# Side-chain swaps in an antibody Fv against a Bacillaceae DUF2507 domain-containing protein

Target, the DUF2507 domain-containing protein (possibly one domain of it): MVSTKLLKIDDLKQLHASGAGYDMIRYIGLPDILGKERDTMLYFMGKSLARKFEIETLEDIYSIFSILGWGRLELVKEKKKQLTFHLLDDSIVLRLKGPLDVDFRLEAGFLAEAVQRITERECECQEEIHKRIHQVKFDCFYIE

Starting Fv: VH: QITLKESGPTLVKPTQTLTLTCTFSGFSMVFKNDRLSWIRQPPGKALEWLASIKYNDKKFYNPSLKSRLTVTKDTSKNQVVLTMTNMDPVDTATYYCARRYGRSYYYWGQGTLVTVSS VL: DIQMTQSPSSLSTSVGDRVTITCRASQDISNRLAWYQQKPGKAPKLLIYDATSLQSGVASRFSGSGSGTDFTFTISSLQPEDVATYFCQQNYSDSVTFGQGTKLEIK

Folding the sequences together gives this model.
């Protein structure tokens, strides 16, 4: 069943869930179901989620990351062929120090689609975890 | 790394045309809702938006000043140019170049004071 | 044009005090409001976007609240470096307008 209606960020602001409940589903449950293809599938799931939002500006991307509990996203470099973002805040520190084997594939896929929407340029996104400084880096590369 | 710098004359006589150039670095104008804007501030008074330009060359002007303003860009030189005709002493202000990410002005130049006096 | 009315126009208070500045829009602007700090001779600095969201690198003592027509900017505990003029700005319309500013001083 495919929804044709876009989600509004304001409609999500009052929704709350346990952080542990989200983390268990996101970092254990979902990857376990997806199996060996989880990195690719999470990436495309991220793109699919981005298509459910009206995304016009960088502030929209930041607001969605915050509301969905993905962390505080910040654009840190703009180059002709790429954008670089950092993902940080207390939730990222806790997740990287914690007992779960976390990934950021879903967020990378979301960001790739979101950036494509606000630039009208094809792009793909690669994440890199910097555990020592408790930070995630996303590099979004323009295609062609 | 991102910088914006205003340049142009600091003294203009009444009725003359003001031309200001904003030179920017550290970014490309690729976001569809990104704008480079001109905003002025008379001494001791509120900020007043003048004009904006998007990557796709769409232009926006303050309605009360529209007949006096022209904004253009040269992306090969990383420049945005404001032209304001028929200057008057009330137009004395600091003129800023600022970058708007979608909705807010995240980066500002240092500003340039333009004095309009006989 | 959408008029932005700030209150008060000036404020003098002590280090450590809570500071509250209000901004009223002449029509509903949703959350399309930003707060800026401007020190003498300097360009404005963005503090808060979308009414409540703190800009990167801005101290957590700054906050914003409100939506629609009534907006509030708060400094929870005033510091000496917070002496400045503060402006609200609506970006709901393509014709952006700013509040007249609130000059903040320390006694």
């Amino acid at each position: 069943m495919v929804s044709t209606k876009l989600l509004k960020i304001d409609d999500l602001k009052q929704l709350h869930a346990s952080g542990a409940g989200y983390d268990m589903i996101r970092y254990i449950g979902l990857p376990d179901i997806l199996g060996k293809e989880r990195d690719t599938m999470l990436y495309f799931m991220g793109k699919s989620l981005a298509r459910k939002f009206e995304i016009e500006t960088l502030e929209d991307i930041y607001s969605i990351f915050s509301i969905l509990g993905w962390g505080r996203l910040e654009l840190v470099k703009e180059k002709k062929k790429q954008l670089t973002f950092h993902l940080l805040d207390d939730s990222i520190v806790l997740r990287l120090k914690g007992p779960l084997d976390v990934d950021f594939r879903l967020e990378a896929g979301f960001l790739a689609e979101a950036v494509q929407r606000i630039t009208e340029r094809e792009c793909e996104c690669q994440e890199e975890i910097h555990k020592r400084i408790h930070q995630v880096k996303f590099d979004c590369f323009y295609i062609e | 790394q991102i910088t914006l710098k205003e340049s142009g004359p600091t003294l203009v006589k009444p009725t003359q045309t003001l031309t200001l150039t904003c030179t920017f670095s550290g970014f490309s104008m690729v976001f569809k809702n990104d704008r480079l804007s001109w905003i002025r501030q008379p001494p001791g008074k509120a900020l007043e938006w003048l004009a904006s330009i998007k990557y796709n060359d769409k232009k926006f002007y303050n309605p009360s000043l529209k007949s006096r303003l022209t904004v253009t860009k040269d992306t090969s030189k990383n420049q945005v140019v404001l032209t304001m005709t028929n200057m008057d002493p009330v137009d004395t202000a600091t003129y800023y170049c600022a970058r708007r990410y979608g909705r807010s002005y995240y980066y500002w130049g240092q500003g340039t004071l333009v004095t309009v006096s006989s | 044009d959408i008029q932005m009315t700030q209150s008060p126009s000036s404020l003098s208070t002590s280090v450590g005090d809570r500071v509250t500045i209000t901004c009223r829009a002449s029509q509903d602007i949703s959350n399309r409001l930003a707060w800026y700090q401007q020190k003498p001779g300097k360009a404005p600095k963005l503090l808060i976007y979308d009414a409540t969201s703190l800009q990167s690198g801005v101290a957590s003592r700054f906050s914003g609240s409100g939506s629609g027509t009534d907006f509030t900017f708060t400094i929870s505990s005033l510091q000496p470096e917070d002496v400045a003029t503060y402006f609200c700005q609506q970006n709901y319309s393509d014709s952006v307008t700013f509040g007249q500013g609130t000059k903040l001083e320390i006694k």

The site combined helices, strands and loops. Target Leu58, Leu75, Leu83, Ile118 and Thr119 formed a largely nonpolar patch, while much of the rest was acidic: Glu56, Glu59, Asp60, Glu74, Glu78 and Glu120. Its basic residues included Arg72, Lys80 and Arg117.

HC and LC mark the binder's heavy and light chains, numbered sequentially along each chain rather than by an antibody scheme. Each design was made from, and compared with, the best one so far, called the parent. The structures and binding effects below may be plausible, but all were predicted and none measured.

## 1. HC V30T and HC F31Y

Both swaps fell in CDR-H1. HC Phe31 sat against target Leu58, Leu75, Leu83, Ile118 and Thr119, while HC Val30 grazed target Ile118, Thr119, Arg121 and Tyr142.

The pair was computed to be strongly unfavorable, and the starting Fv remained the parent. The complex could not be modelled with confidence, so there were no new contacts to interpret. Both swaps added a hydroxyl at or beside the nonpolar patch, where burying it may have been costly.

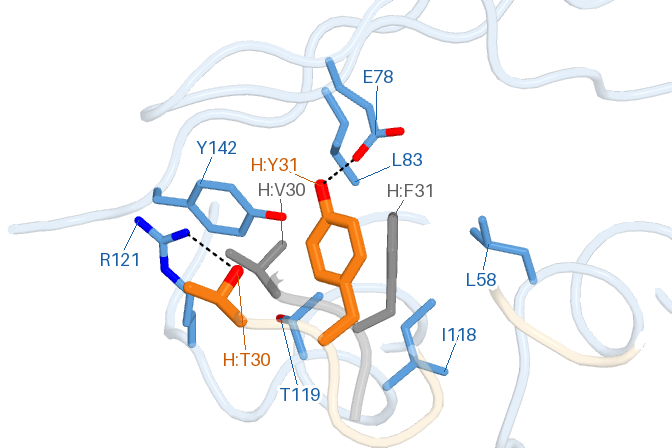
HC F31Y and V30T, with old side chains gray, new ones orange, and target residues including Leu58, Leu83, Ile118 and Thr119 blue. Dashes in these pictures mark polar contacts in a single prediction; the description keeps to bonds found in a majority of the models.

## 2. HC S28E and LC N91S

HC Ser28 in CDR-H1 lightly touched target Glu78. LC Asn91 in CDR-L3 had no consistent contact with the target.

This design was computed to be favorable and became the parent. HC Glu28 just reached target Lys80, and LC Ser91 stayed out of the interface. An attraction between the new carboxylate and the lysine could have helped, but so faint a contact explained little.

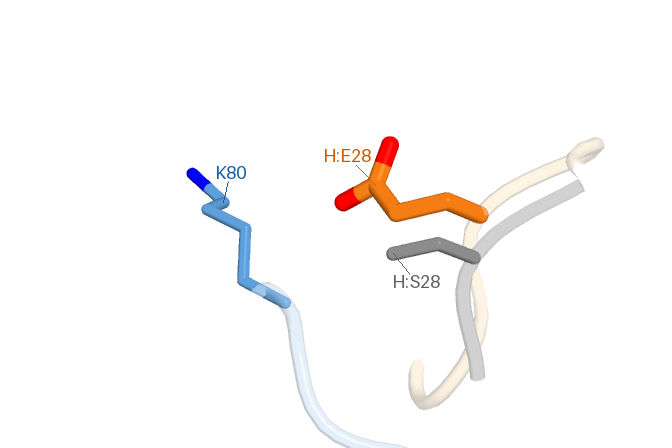
HC S28E with target Lys80.

## 3. HC R99H and LC Q55D

In CDR-H3, HC Arg99 formed a salt bridge with target Glu78. LC Gln55 in CDR-L2 had no regular partner on the target.

Together the swaps were computed to be highly unfavorable, and neither was kept. HC His99 lost hold of the target, and HC Lys32 stopped packing against target Glu56. LC Asp55 made a backbone hydrogen bond to target Arg72, while HC Glu28 made one to target Glu78 and settled against target Lys79 and Lys80. These gains apparently could not replace the salt bridge, for which the shorter, mostly neutral histidine was poorly suited.

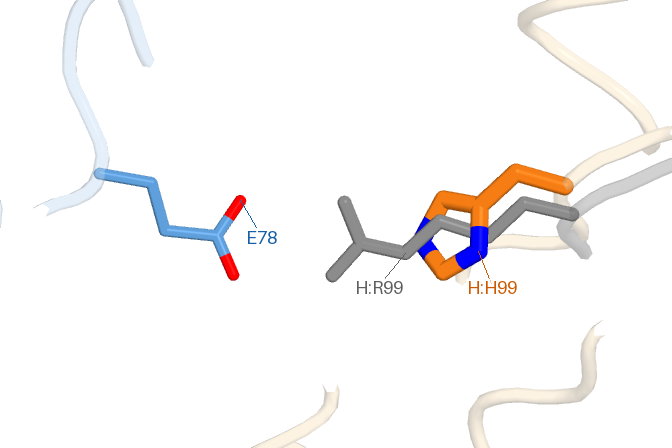
HC R99H with target Glu78.

## 4. HC R99M and LC S56N

HC Arg99, the partner of target Glu78, was swapped here alongside LC Ser56, a CDR-L2 residue hydrogen-bonded to target Glu74.

The computed effect was unfavorable, so the parent stood. HC Met99 made no lasting contact, and HC Tyr101 came away from target Leu75. LC Asn56 hydrogen-bonded to target Arg72 and Glu74 and packed against the latter. HC Glu28 also engaged target Glu78 and Lys80, and HC Arg103 gained a salt bridge with target Glu59. Methionine offered length without charge, which suggested that the charge at HC 99 mattered, although the LC swap may have shared the blame.

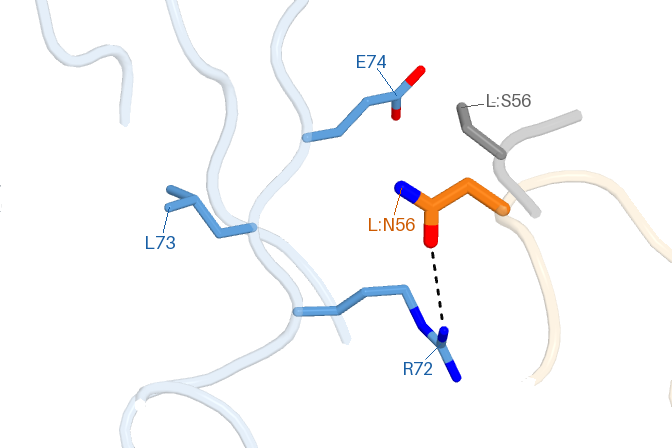
LC S56N with target Arg72, Leu73 and Glu74.

## 5. HC Y55H and HC R103Y

HC Tyr55 in CDR-H2 hydrogen-bonded to target Glu120. HC Arg103 in CDR-H3 formed a salt bridge with target Asp60, hydrogen-bonded to target Thr57, and held target Glu59 through packing and a backbone hydrogen bond.

This combination was computed to be unfavorable and was dropped. HC His55 no longer held the target, and HC Tyr103 only brushed target Thr57 and Glu59. HC Lys32 lost its packing against target Glu56, and HC Ser104 its backbone hydrogen bond to target Glu59, which now lay near the like-charged LC Asp50. The likely cost was that acidic target residues lost their partners at both swapped positions.

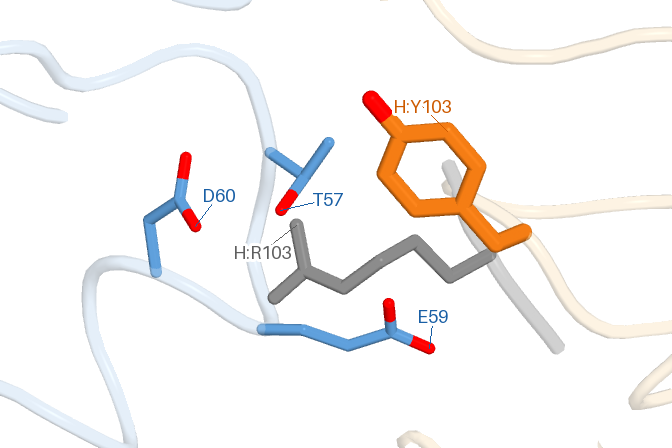
HC R103Y with target Thr57, Glu59 and Asp60.

## 6. HC F27Y and HC F31N

Within CDR-H1, HC Phe27 made glancing contact with target Glu78, whereas HC Phe31 covered the nonpolar patch.

The design was computed to be very unfavorable, leaving the parent in place. HC Tyr27 rested against target Glu78, but HC Asn31 retained only target Thr119 from the patch. Next door, HC Lys32 lost its packing and salt bridge with target Glu56 and its backbone-to-backbone hydrogen bond with target Ile118. A small polar amide probably could not anchor the loop as the phenyl ring had, though the swap at HC 27 could also have hurt.

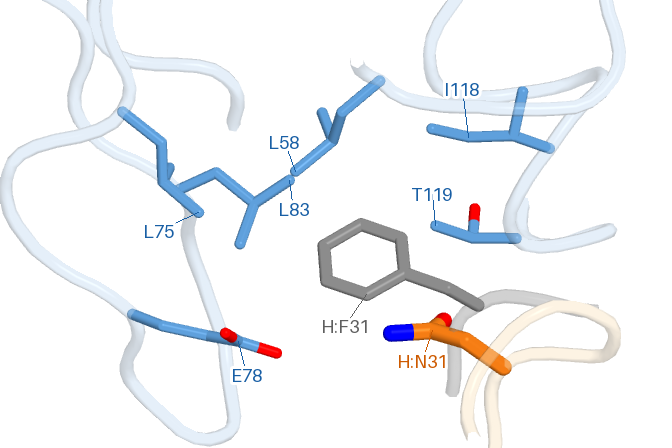
HC F31N with target Leu58, Leu75, Glu78, Leu83, Ile118 and Thr119.

## 7. LC D50G and LC S56N

These swaps were both in CDR-L2, where LC Asp50 skimmed target Glu59 and Ser63 and LC Ser56 hydrogen-bonded to target Glu74.

An unfavorable effect was computed, and the parent was retained. LC Gly50 had no stable contact, while LC Asn56 kept the hydrogen bond and packed against target Glu74. HC Ser104 traded its backbone hydrogen bond to target Glu59 for a side-chain one. Packing was lost between HC Arg103 and target Glu59, and between HC Lys32 and target Glu56. Removing an acid near a glutamate might have been expected to help, but glycine may have loosened the loop, or asparagine may have fitted less well than serine.

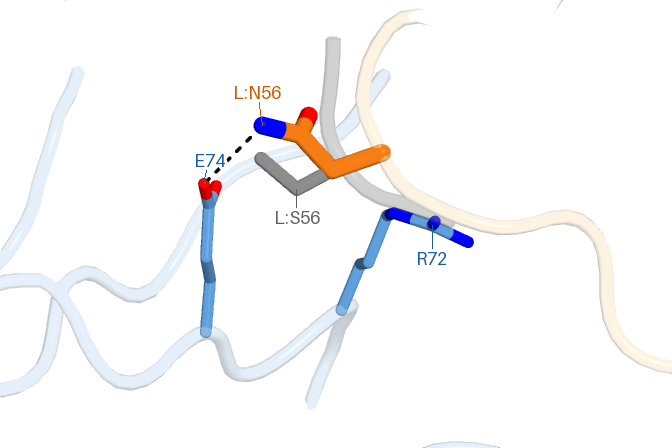
LC S56N with target Arg72 and Glu74.

## 8. HC Y55R and HC Y106R

Each tyrosine hydrogen-bonded to a glutamate: HC Tyr55 to target Glu120, and HC Tyr106 in CDR-H3 to target Glu59, against which it also packed.

The double swap was computed to be favorable and was carried forward. HC Arg55 formed a salt bridge with target Glu120 and a hydrogen bond to the backbone of target Thr119. HC Arg106 merely grazed target Leu75. HC Ser104 switched from a backbone to a side-chain hydrogen bond with target Glu59, and HC Lys32 lost its packing against target Glu56.

The new salt bridge was the most visible explanation, since arginine supplied reach and charge that histidine had lacked at HC 55. Extra positive charge at HC 106 may also have suited the acidic surface.

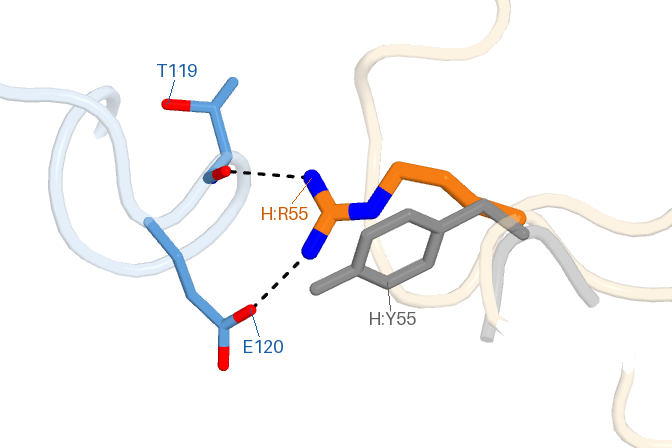
HC Y55R with target Thr119 and Glu120.

## 9. HC D34E and LC S91N

Neither HC Asp34 in CDR-H1 nor LC Ser91 in CDR-L3 contacted the target consistently. The LC swap restored the starting residue.

Computed to be favorable, this design became the new parent. HC Glu34 and LC Asn91 also stayed clear of the target, and HC Ser104 lost its hydrogen bond to target Glu59. The contacts did not explain the gain, though an indirect effect on loop shape was possible.

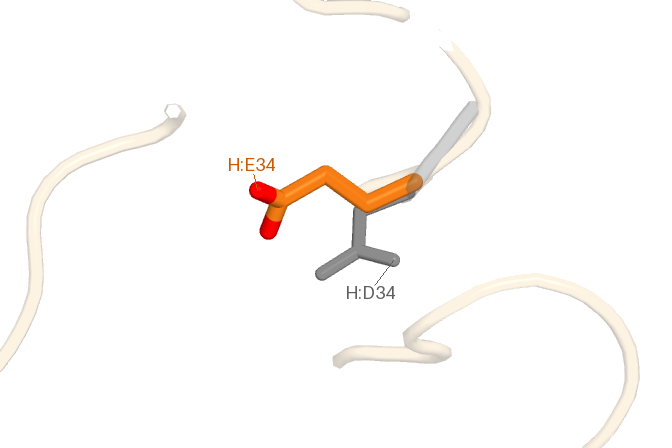
HC D34E, with no target residue near enough to be drawn.

## 10. HC Y101A and LC L54V

HC Tyr101 in CDR-H3 lay against target Leu58, Leu75 and Glu78 and hydrogen-bonded to that glutamate. LC Leu54 in CDR-L2 made a backbone hydrogen bond to target Arg72.

The change was computed to be roughly neutral, and the parent stayed. HC Ala101 kept only a light touch on target Leu58, and LC Val54 had no persistent contact. The tyrosine may have contributed less than its contacts implied, unless the LC swap compensated in some unseen way.

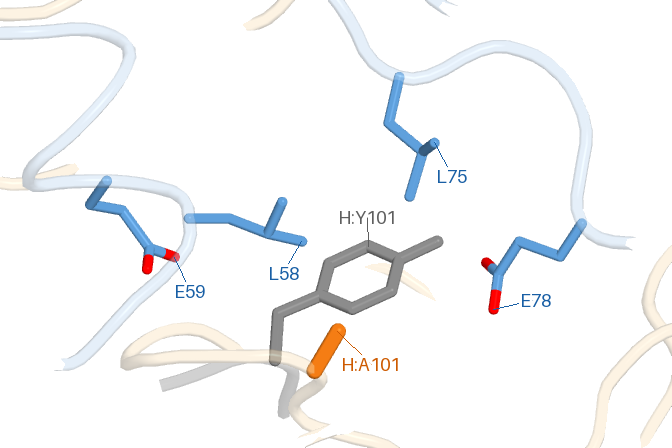
HC Y101A with target Leu58, Glu59, Leu75 and Glu78.

## 11. HC R35Y and HC Y101P

HC Arg35 in CDR-H1 had no regular target partner, while HC Tyr101 still met target Leu58, Leu75 and Glu78.

Little difference was computed, and the swaps were not adopted. HC Tyr35 remained outside the interface, and HC Pro101 only skimmed target Leu58. With alanine and proline each tolerated beside a different second swap, the ring at HC 101 looked dispensable.

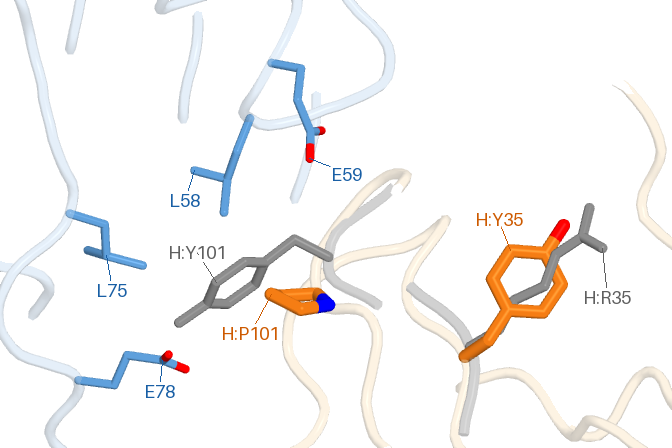
HC Y101P and R35Y with target Leu58, Glu59, Leu75 and Glu78.

## 12. HC F31Y and LC Y49N

In this parent, HC Phe31 nestled against target Leu75, Leu83, Ile118 and Thr119. The framework residue LC Tyr49 leaned on target Glu59.

The pair was computed to be unfavorable and was discarded. HC Tyr31 hydrogen-bonded to target Glu78 and kept its other packing partners, but lost target Leu75. LC Asn49 scarcely reached target Glu59. In line with design 1, the patch seemed to prefer a plain phenyl ring, even when the hydroxyl found a partner, although F31Y was never tested alone.

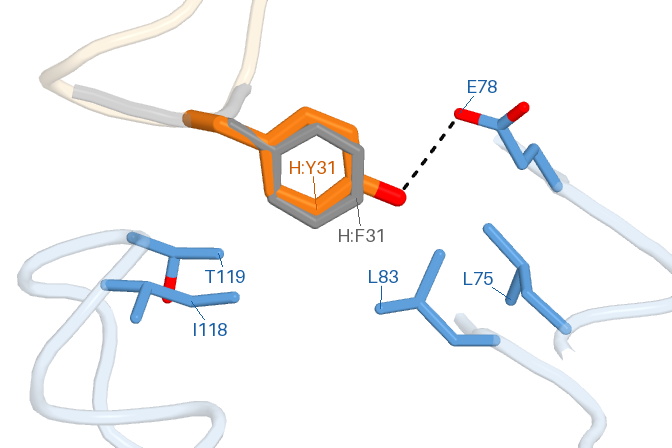
HC F31Y with target Leu75, Glu78, Leu83, Ile118 and Thr119.

## 13. LC Y49S and LC L54D

LC Tyr49 packed against target Glu59, and the backbone of LC Leu54 hydrogen-bonded to target Arg72.

This design was computed to be about level with the parent, which was kept. LC Ser49 lost contact, LC Asp54 only brushed target Arg72, and HC Ser104 regained a backbone hydrogen bond to target Glu59. That bond may have offset the losses, or the lost contacts may have been minor. The latter would point to HC F31Y as the main cost in design 12.

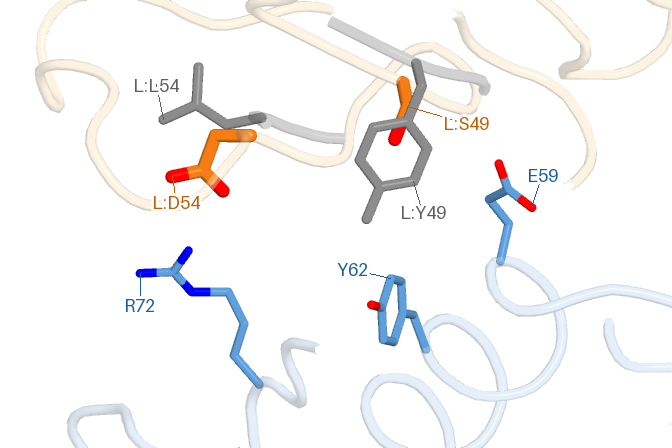
LC L54D and Y49S with target Glu59, Tyr62 and Arg72.

## 14. HC F27L and LC S56T

HC Phe27 had only marginal contact with target Glu78. LC Ser56 both packed against and hydrogen-bonded to target Glu74.

These swaps were computed to be strongly unfavorable, and the parent held. LC Thr56 preserved the serine's interactions, and HC Leu27 packed against target Glu78, Lys79 and Lys80, so the contacts gave no clear reason. HC Phe27 may have supported the shape of CDR-H1, or threonine's branch may have fitted poorly.

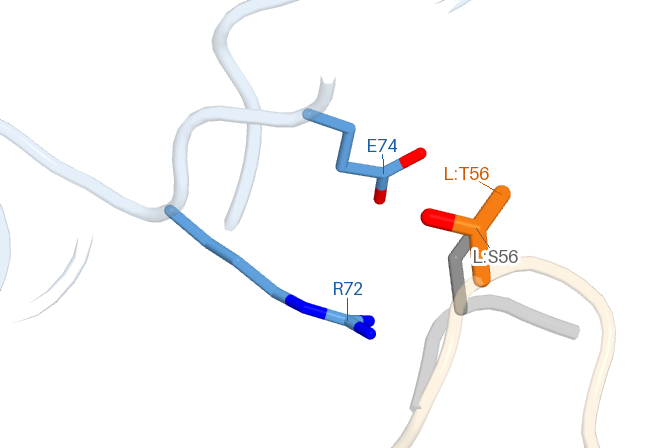
LC S56T with target Arg72 and Glu74.

## The best design and what the target wanted

Design 9 was the best overall: VH: QITLKESGPTLVKPTQTLTLTCTFSGFEMVFKNERLSWIRQPPGKALEWLASIKRNDKKFYNPSLKSRLTVTKDTSKNQVVLTMTNMDPVDTATYYCARRYGRSYRYWGQGTLVTVSS VL: DIQMTQSPSSLSTSVGDRVTITCRASQDISNRLAWYQQKPGKAPKLLIYDATSLQSGVASRFSGSGSGTDFTFTISSLQPEDVATYFCQQNYSDSVTFGQGTKLEIK

It carried HC S28E, D34E, Y55R and Y106R, with the LC back at its starting sequence. It was computed to be far more favorable than the starting Fv, and its interface was predicted with confidence.

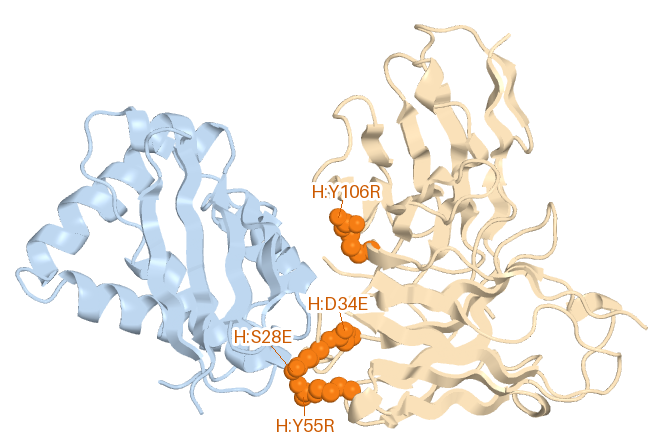
The whole final complex, with the target pale blue, the binder pale orange, and side chains that differ from the start as orange spheres.

The predictions favored a nonpolar anchor supported by long, positively charged side chains. HC Phe31 covered target Leu75, Leu83, Ile118 and Thr119. Salt bridges joined HC Lys32 to target Glu56, HC Arg55 to target Glu120, HC Arg99 to target Glu78, and HC Arg103 to target Asp60. Small polar residues added hydrogen bonds, HC Asn33 to target Glu56 and LC Ser56 to target Glu74. HC Tyr101, LC Tyr49 and LC Leu54 touched the target too, but appeared replaceable.

Because the swaps came in pairs, preferences at single positions remained inferences. With that caveat, the predictions argued against adding polarity at HC 31, giving up arginine at HC 99 or 103, enlarging LC Ser56, or replacing HC Phe27. They favored keeping the phenyl anchor and the charge pairs over collecting extra contacts elsewhere.